# A nanobody meets a TonB family protein

Let's begin with an arginine. It sits on a strand of our target, a TonB family protein from Hydrogenophaga, and offers a partner a positive charge, a long side chain to lean on and a backbone to pair with.

Here is the target: MKAITVVAPDYPKWISKVHSGSVLIRFTINPLGLVTGVTPRPDDNPELVRLMTEALETWRFEPPLRDGKPTSVRMNLPFRFAVQ

And here is our starting nanobody: QVQLQESGGGLVQPGGSLRLSCAASGFVDRILAVGWFRQAPGKEREFVAASLLLLGRTNYADSVKGRFTISTDNAKNTVYLQMNSLNSGDTAVYYCAASRELTFKATRESDYDYWGQGTQVTVSS

The predicted pose of the binder on its target:
């Protein structure tokens, strides 16, 4: 499964000096390749979560297949926001 | 947790080709980015190439674009760097790097947690 459209979060240098680190985000890629069900951990940095969620909601993936049929895939991915 | 070992370095003439390998072992199922860096004598280590595995993207330093190709073989847990049209400016120790977290450029050392020991590439006539 591969991403078709990926937009990076809007993470400018001035935010990176105040907010940095990793966030773990769960989300679903539905049978159309769209992102749904974005669920962060409660204790992750809320500003980084907001930035990543806004980007993720615009992402597109190749429609996932199971045995050749459209399906949904649950993702649980860590995202790194490094100081710039 | 992740161990990386580079191989394939050596002495090559200008204009020649070389393929570096980086074998990954340990907890490799969660590697999300891989990259190559290099360090010439007396210089800072610099970015060469990266592959963002889930995102299907590759990035290259301007100095190697069109000459170098990063690739992976998931069955062997191995990352490759194919280097063509080598010149003396490519002489360096080459390092493989990996991250278990997604990044969007993967061009900085701080984007990677795991590093190999390096393999020497020398381009000399």
């Amino acid at each position: 499964m591969k991403a078709i459209t990926v937009v990076a979060p809007d993470y400018p240098k001035w935010i990176s000096k105040v907010h940095s680190g990793s966030v773990l985000i769960r989300f679903t890629i539905n049978p159309l390749g769209l992102v749904t069900g974005v669920t962060p951990r409660p204790d992750d940095n809320p500003e980084l979560v907001r930035l990543m969620t806004e980007a993720l909601e615009t992402w597109r993936f190749e429609p996932p297949l199971r045995d050749g049929k459209p399906t949904s895939v649950r993702m649980n991915l860590p995202f790194r926001f490094a100081v710039q | 947790q992740v161990q990386l070992q580079e191989s394939g370095g050596g002495l090559v003439q200008p204009g020649g080709s070389l393929r570096l390998s980086c074998a990954a072992s340990g907890f490799v199922d969660r590697i999300l980015a891989v990259g190559w860096f290099r360090q010439a004598p007396g210089k800072e280590r610099e970015f060469v190439a990266a592959s963002l595995l889930l995102l299907g993207r590759t990035n290259y330093a301007d100095s190697v674009k069109g000459r170098f190709t990063i690739s992976t073989d998931n069955a062997k847990n191995t990352v490759y760097l194919q280097m063509n049209s080598l010149n003396s400016g490519d002489t360096a120790v080459y390092y493989c790097a990996a991250s278990r977290e997604l990044t969007f450029k993967a061009t900085r050392e701080s984007d990677y947690d795991y590093w190999g020991q390096g393999t020497q590439v020398t381009v000399s006539s």

Every structure and outcome that follows is computed, with no measured affinity behind it. Numbering is sequential along each chain, not an antibody scheme.

That arginine is the target's R80. From the binder's CDR3 loop, E101 and D113 form salt bridges with it, while L102 pairs with its backbone. CDR2 reaches the target's V6 and W59. Each step starts from the best design so far, the incumbent.

## F104I

Our first swap, F104I in CDR3, is predicted to underperform the incumbent. The phenylalanine rests against the target's A8, P9, M52, W59 and F79, whereas isoleucine keeps only F79. The smaller, branched side chain probably cannot span this hydrophobic patch.

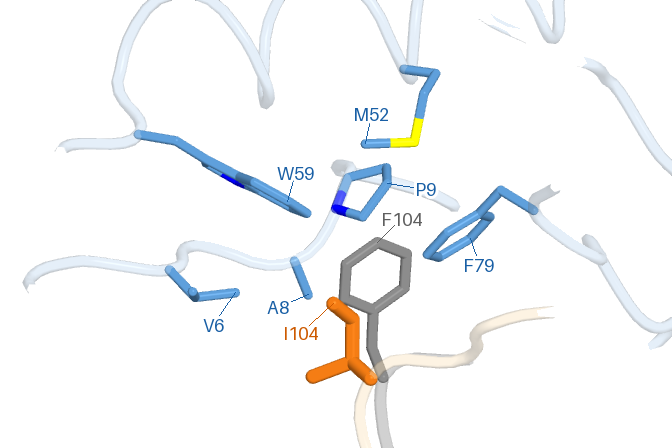
F104I, with the old side chain gray, the new one orange, and target residues including P9, W59 and F79 blue. Throughout, dashed lines are the polar contacts of just the one model drawn; the text goes by what most predictions agree on, which may be fewer bonds.

## S110T

For S110T, the computed binding outcome is a wash. This CDR3 position hydrogen-bonds to the target's R80 through its own backbone, which threonine does too. We keep serine.

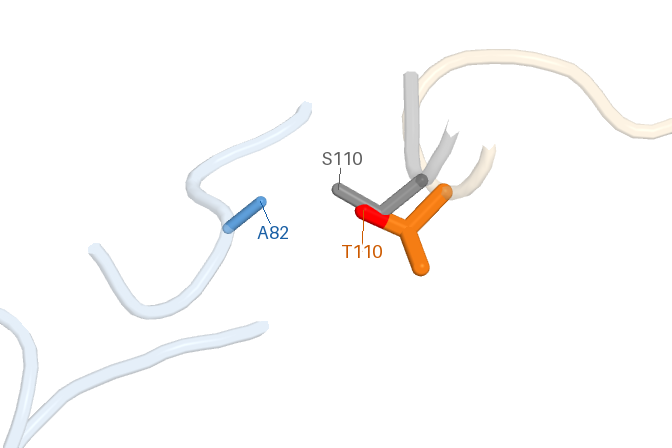
S110T beside the target's A82.

## V28T, R30S and R100E

The V28T, R30S and R100E variant is a worse predicted binder than the incumbent. Neither CDR1 position, 28 or 30, holds a steady target contact before or after, and CDR3 position 100 only grazes the target's P78. The contacts don't explain this loss.

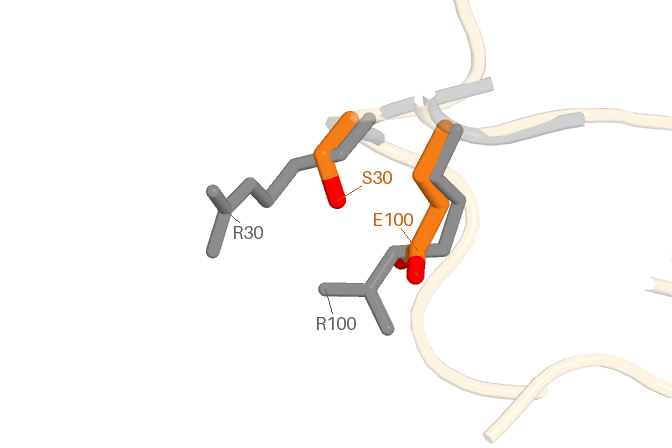
R100E and R30S, with no target residue close enough to draw.

## Y112G

When Y112G enters the incumbent, predicted binding declines sharply. This CDR3 tyrosine only brushes the target's R80, yet the variant cannot be placed reliably. Trading a large ring for flexible glycine may cost the loop its shape.

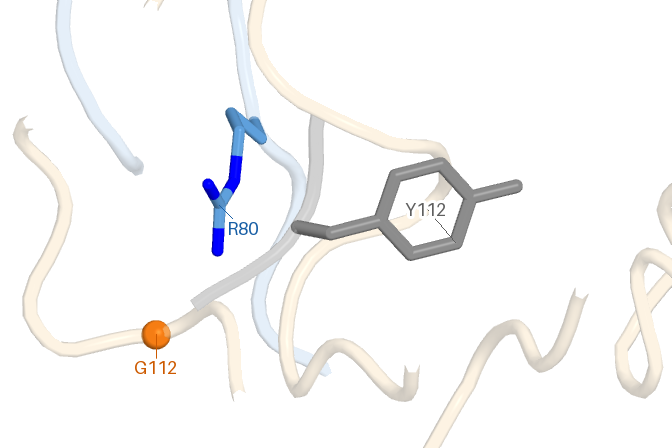
Y112G laid onto the earlier design's pose, with the target's R80.

## L55H, F104Y and S110N

Now take L55H, F104Y and S110N: modelled binding goes far down, with no dependable pose. The binder's L55 and F104 both lay against the target's W59, so adding polar groups there may be costly, though we cannot single out one swap.

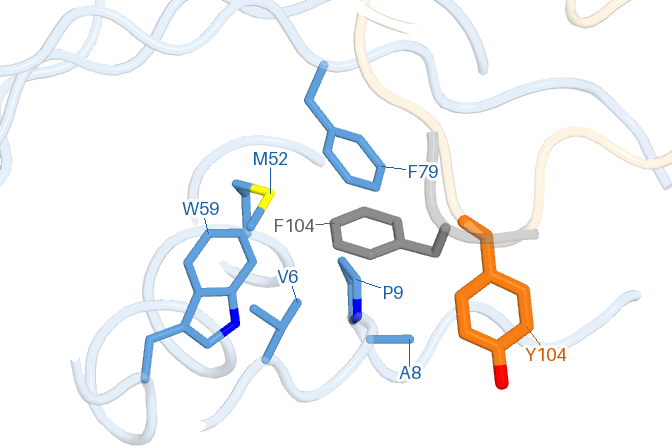
F104Y among the target's V6, A8, P9, M52, W59 and F79.

## D111N

D111N roughly matches the incumbent in predicted binding. Charged or neutral, this CDR3 residue just skims the target's R80 and A82. The binder's L102 loses its packing against the target's L77, at no evident cost. Aspartate stays.

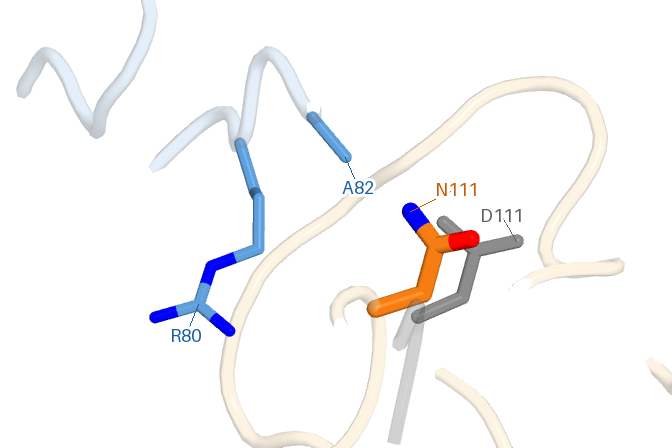
D111N with the target's R80 and A82.

## K105Q

The predicted outcome for K105Q is a gain. The CDR3 lysine has no lasting target contact, but glutamine settles against the target's Q84. A shorter, neutral amide plausibly fits better beside that polar residue. We carry K105Q forward.

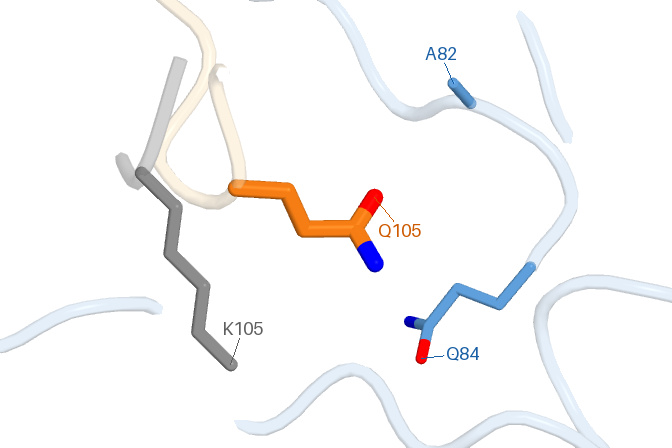
K105Q with the target's A82 and Q84.

## L32I, L55V and S99L

With L32I, L55V and S99L, we have a far worse predicted binder. Position 32 in CDR1 still meets the target's P78, and position 55 still meets V6 and W59. But leucine cannot make the hydrogen bond from CDR3's S99 to the target's R80. The binder's L102, F104 and Q105 also lose contacts, suggesting that the loop shifts.

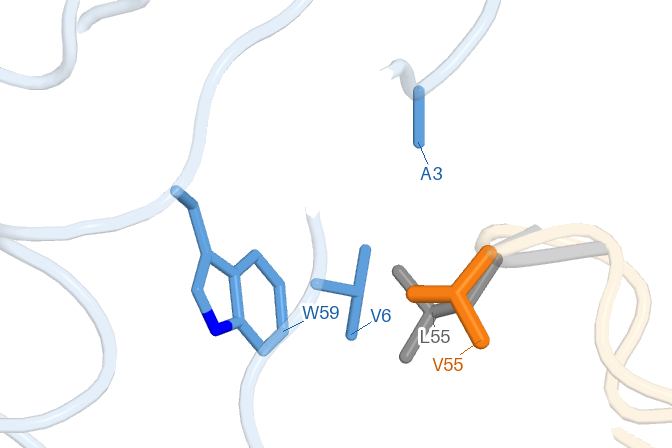
L55V with the target's A3, V6 and W59.

## T103S

When we introduce T103S, computed binding improves. Either CDR3 residue makes only glancing contact with the target's R80, and the binder's L54 actually loses its packing against the target's L77. The contacts offer no explanation, but this becomes our incumbent.

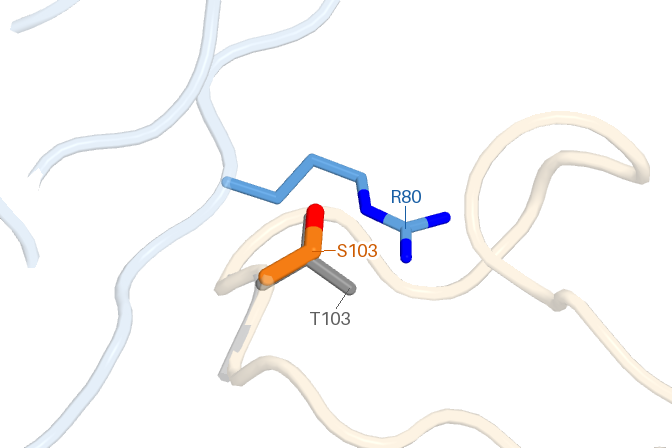
T103S beside the target's R80.

## L102K

Consider L102K: predicted binding goes down steeply, and no trustworthy pose emerges. Leucine lies against the target's L77 and F79 while pairing backbones with P78 and R80. Lysine would bring a charge into that greasy spot, probably upsetting the pairing too.

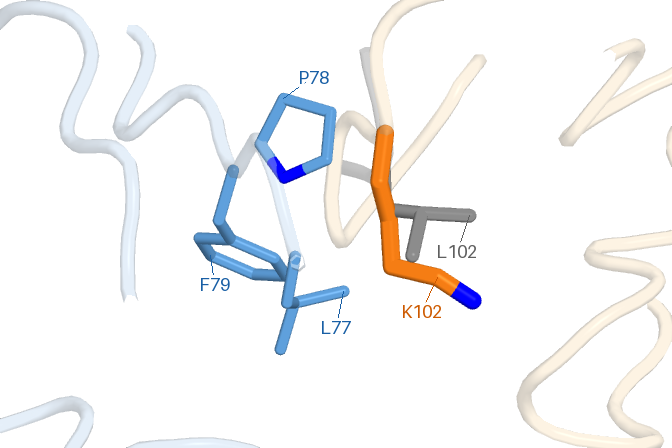
L102K with the target's L77, P78 and F79.

## R57D

R57D falls short of the incumbent in modelled binding. The CDR2 arginine leans on the target's V6 and hydrogen-bonds to its backbone. Aspartate does neither, presumably because it is too short and its side chain cannot donate a hydrogen bond.

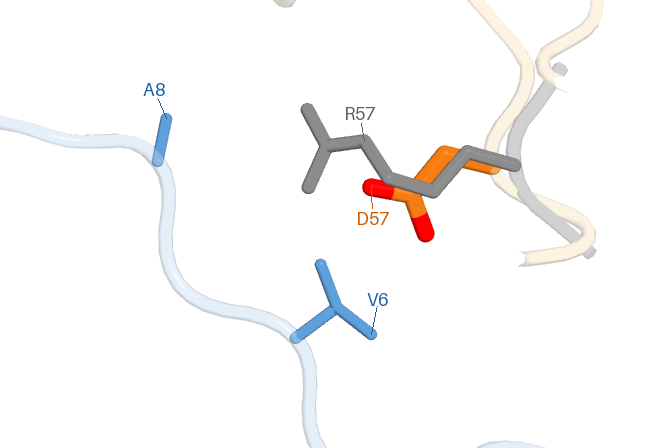
R57D with the target's V6 and A8.

## L55F, R100N and L102F

For L55F, R100N and L102F, the predicted result is a large loss. The ring at 55 adds contacts with the target's A3 and F61, and position 100 stays marginal. The ring at 102 keeps the backbone pairing but leaves the target's L77. The binder also loses R57's packing against V6 and S99's bond to R80. Perhaps the extra bulk displaces neighbours.

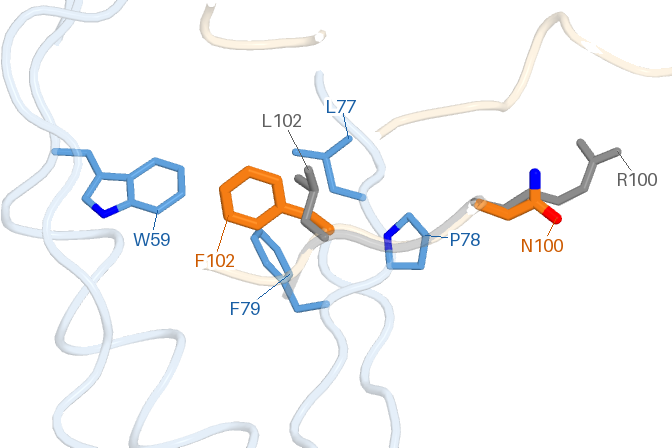
L102F and R100N with the target's W59, L77, P78 and F79.

## R57W, E101Q and L102W

The R57W, E101Q and L102W variant is expected to bind far worse, and its placement is uncertain. The binder's E101 had a hydrogen bond to the target's S22 and a salt bridge with R80. Glutamine lacks the charge for that bridge, and the tryptophans may crowd the target's V6 and F79. Any of these could contribute.

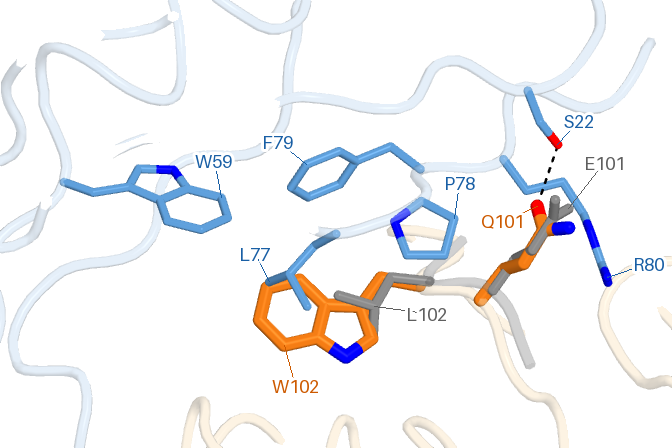
L102W and E101Q with target residues including S22, L77, F79 and R80.

## S99F, L102N and R108G

When S99F, L102N and R108G go into CDR3, predicted binding falls heavily, leaving no convincing pose. S99 had bonded to the target's R80, and R108 to the backbone of V83 while resting on Q84. Removing those polar groups could hurt, as could making position 102 polar.

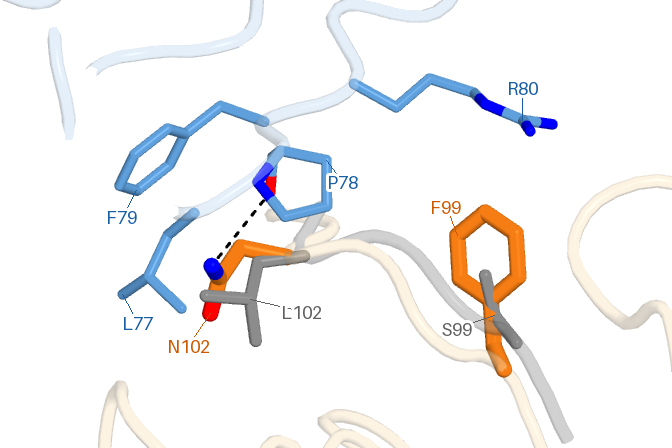
L102N and S99F with the target's L77, P78, F79 and R80.

## R100V

On to R100V: modelled binding stays put. Both side chains hardly reach the target's P78, so the charge seems dispensable. The binder's L32 picks up the target's L77, but the incumbent stands.

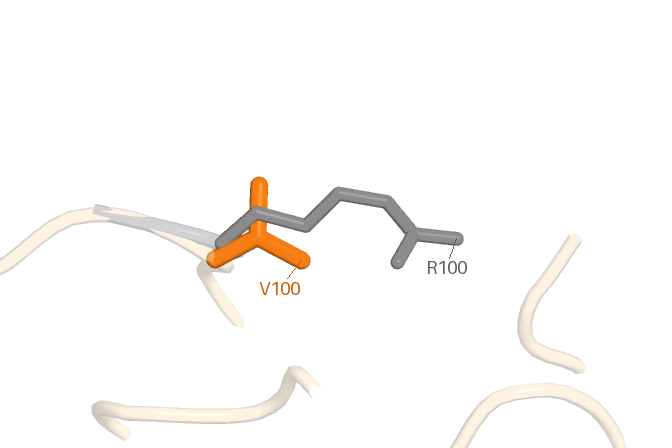
R100V, with no target residue near enough to show.

## L54I, G56D and D111V

The set L54I, G56D and D111V is predicted to outperform the incumbent by a wide margin. In CDR2, isoleucine sits against the target's L77, which leucine only grazed, while position 56 still has no steady contact. In CDR3, valine gives up a backbone hydrogen bond that the incumbent's D111 makes to the target's R80.

Elsewhere, the binder's S103 now rests on R80 and bonds to its backbone, and Q105 reaches the target's Y11. Against that, R57 loses its packing with V6, S99 its bond to R80, and F104 its contact with M52. The loops may be seating better overall, though no single swap can claim the credit. All three go forward.

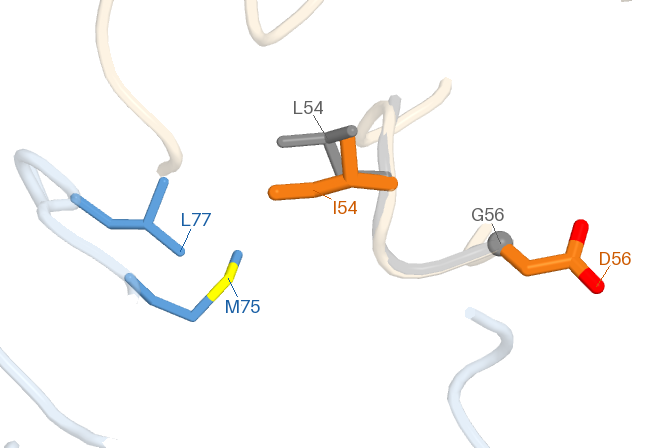
L54I and G56D with the target's M75 and L77.

## I54L, Q105K and V111D

The computed outcome for I54L, Q105K and V111D is a large loss. Leucine touches the target's M75 and L77, and aspartate regains its backbone bond to R80. But lysine abandons the target's Y11, Q84 and the backbone of A82, while the binder's R57 and S103 lose hydrogen bonds. That fits the earlier benefit of glutamine, and suggests that the retained D56 is not enough by itself.

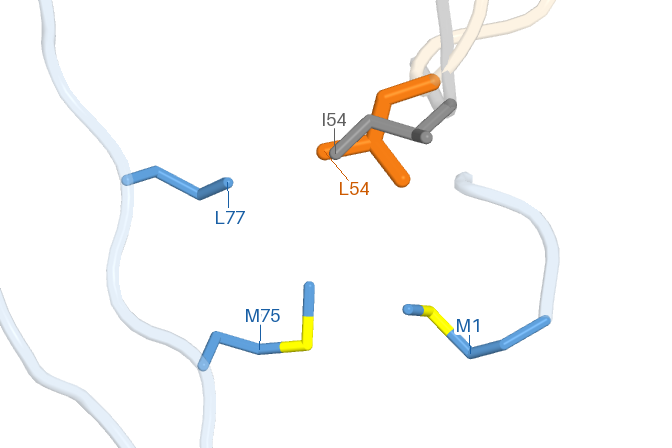
I54L with the target's M1, M75 and L77.

## S110E

The S110E variant is about as good a predicted binder as the incumbent. Glutamate trades the backbone bond to the target's R80 for packing against A82. The binder's R108 and V111 gain contacts, while D113 loses its salt bridge and F104 leaves the target's F79. These changes may cancel, and we keep serine.

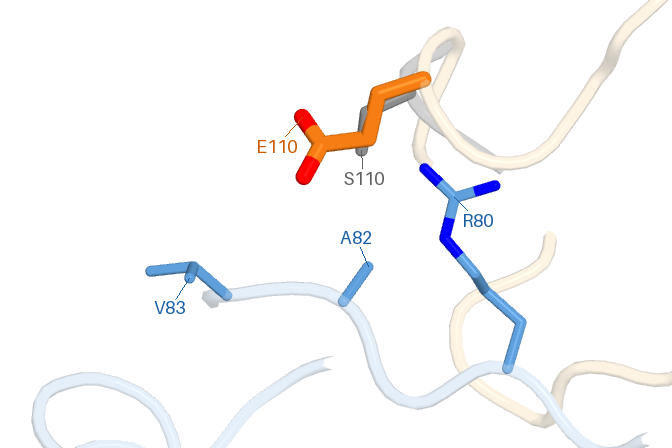
S110E with the target's R80, A82 and V83.

## L52Y, E109R and S110R

When we add L52Y, E109R and S110R, predicted binding declines. Binder positions 52 and 109 have no steady target contact either way, and R110 keeps the backbone bond while adding the target's A82. The binder's R57 loses its hydrogen bond to the target's V6, which might matter, as might extra positive charge near R80.

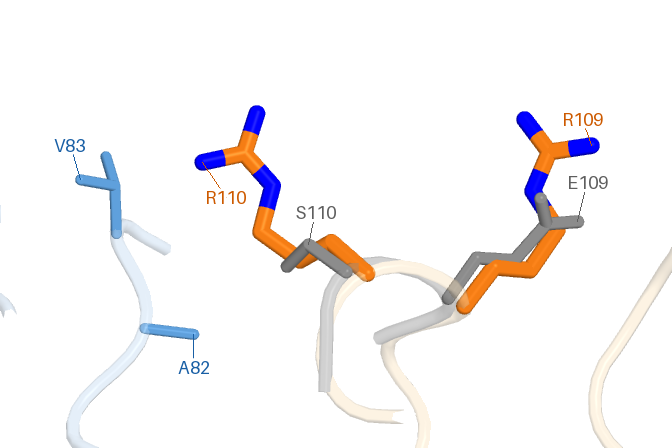
S110R and E109R with the target's A82 and V83.

## L54I, G56D, T103S, K105Q and D111V together

Our best design carries these five swaps and is predicted to bind far better than the start, with a confidently modelled interface.

Here is its sequence: QVQLQESGGGLVQPGGSLRLSCAASGFVDRILAVGWFRQAPGKEREFVAASLLILDRTNYADSVKGRFTISTDNAKNTVYLQMNSLNSGDTAVYYCAASRELSFQATRESVYDYWGQGTQVTVSS

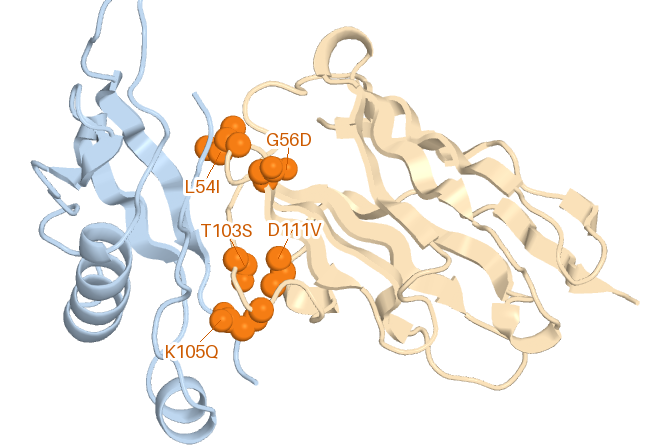
The whole final complex, target pale blue and binder pale orange, with side chains that differ from the start as orange spheres.

So what does this target want? The predictions favor a CDR3 that pairs with the strand bearing R80, with leucine at 102 against the target's L77 and F79, and phenylalanine at 104 across the patch around W59. The best design meets R80 with acids at 101 and 113, though neither is tested alone. Small serine at 103 and neutral glutamine at 105 each help individually.

In CDR2, the predictions favor arginine at 57, reaching the target's V6. Isoleucine at 54 and leucine at 55 supply hydrophobic packing, but their support, like that for D56 and V111, comes only from combined swaps.

Binder positions 100 and 110 tolerate some variety. The predictions argue against lysine at 102, a smaller branched residue at 104, an acid at 57 and glycine at 112, and, less certainly, against bulky rings or polar groups replacing the leucines at 55 and 102.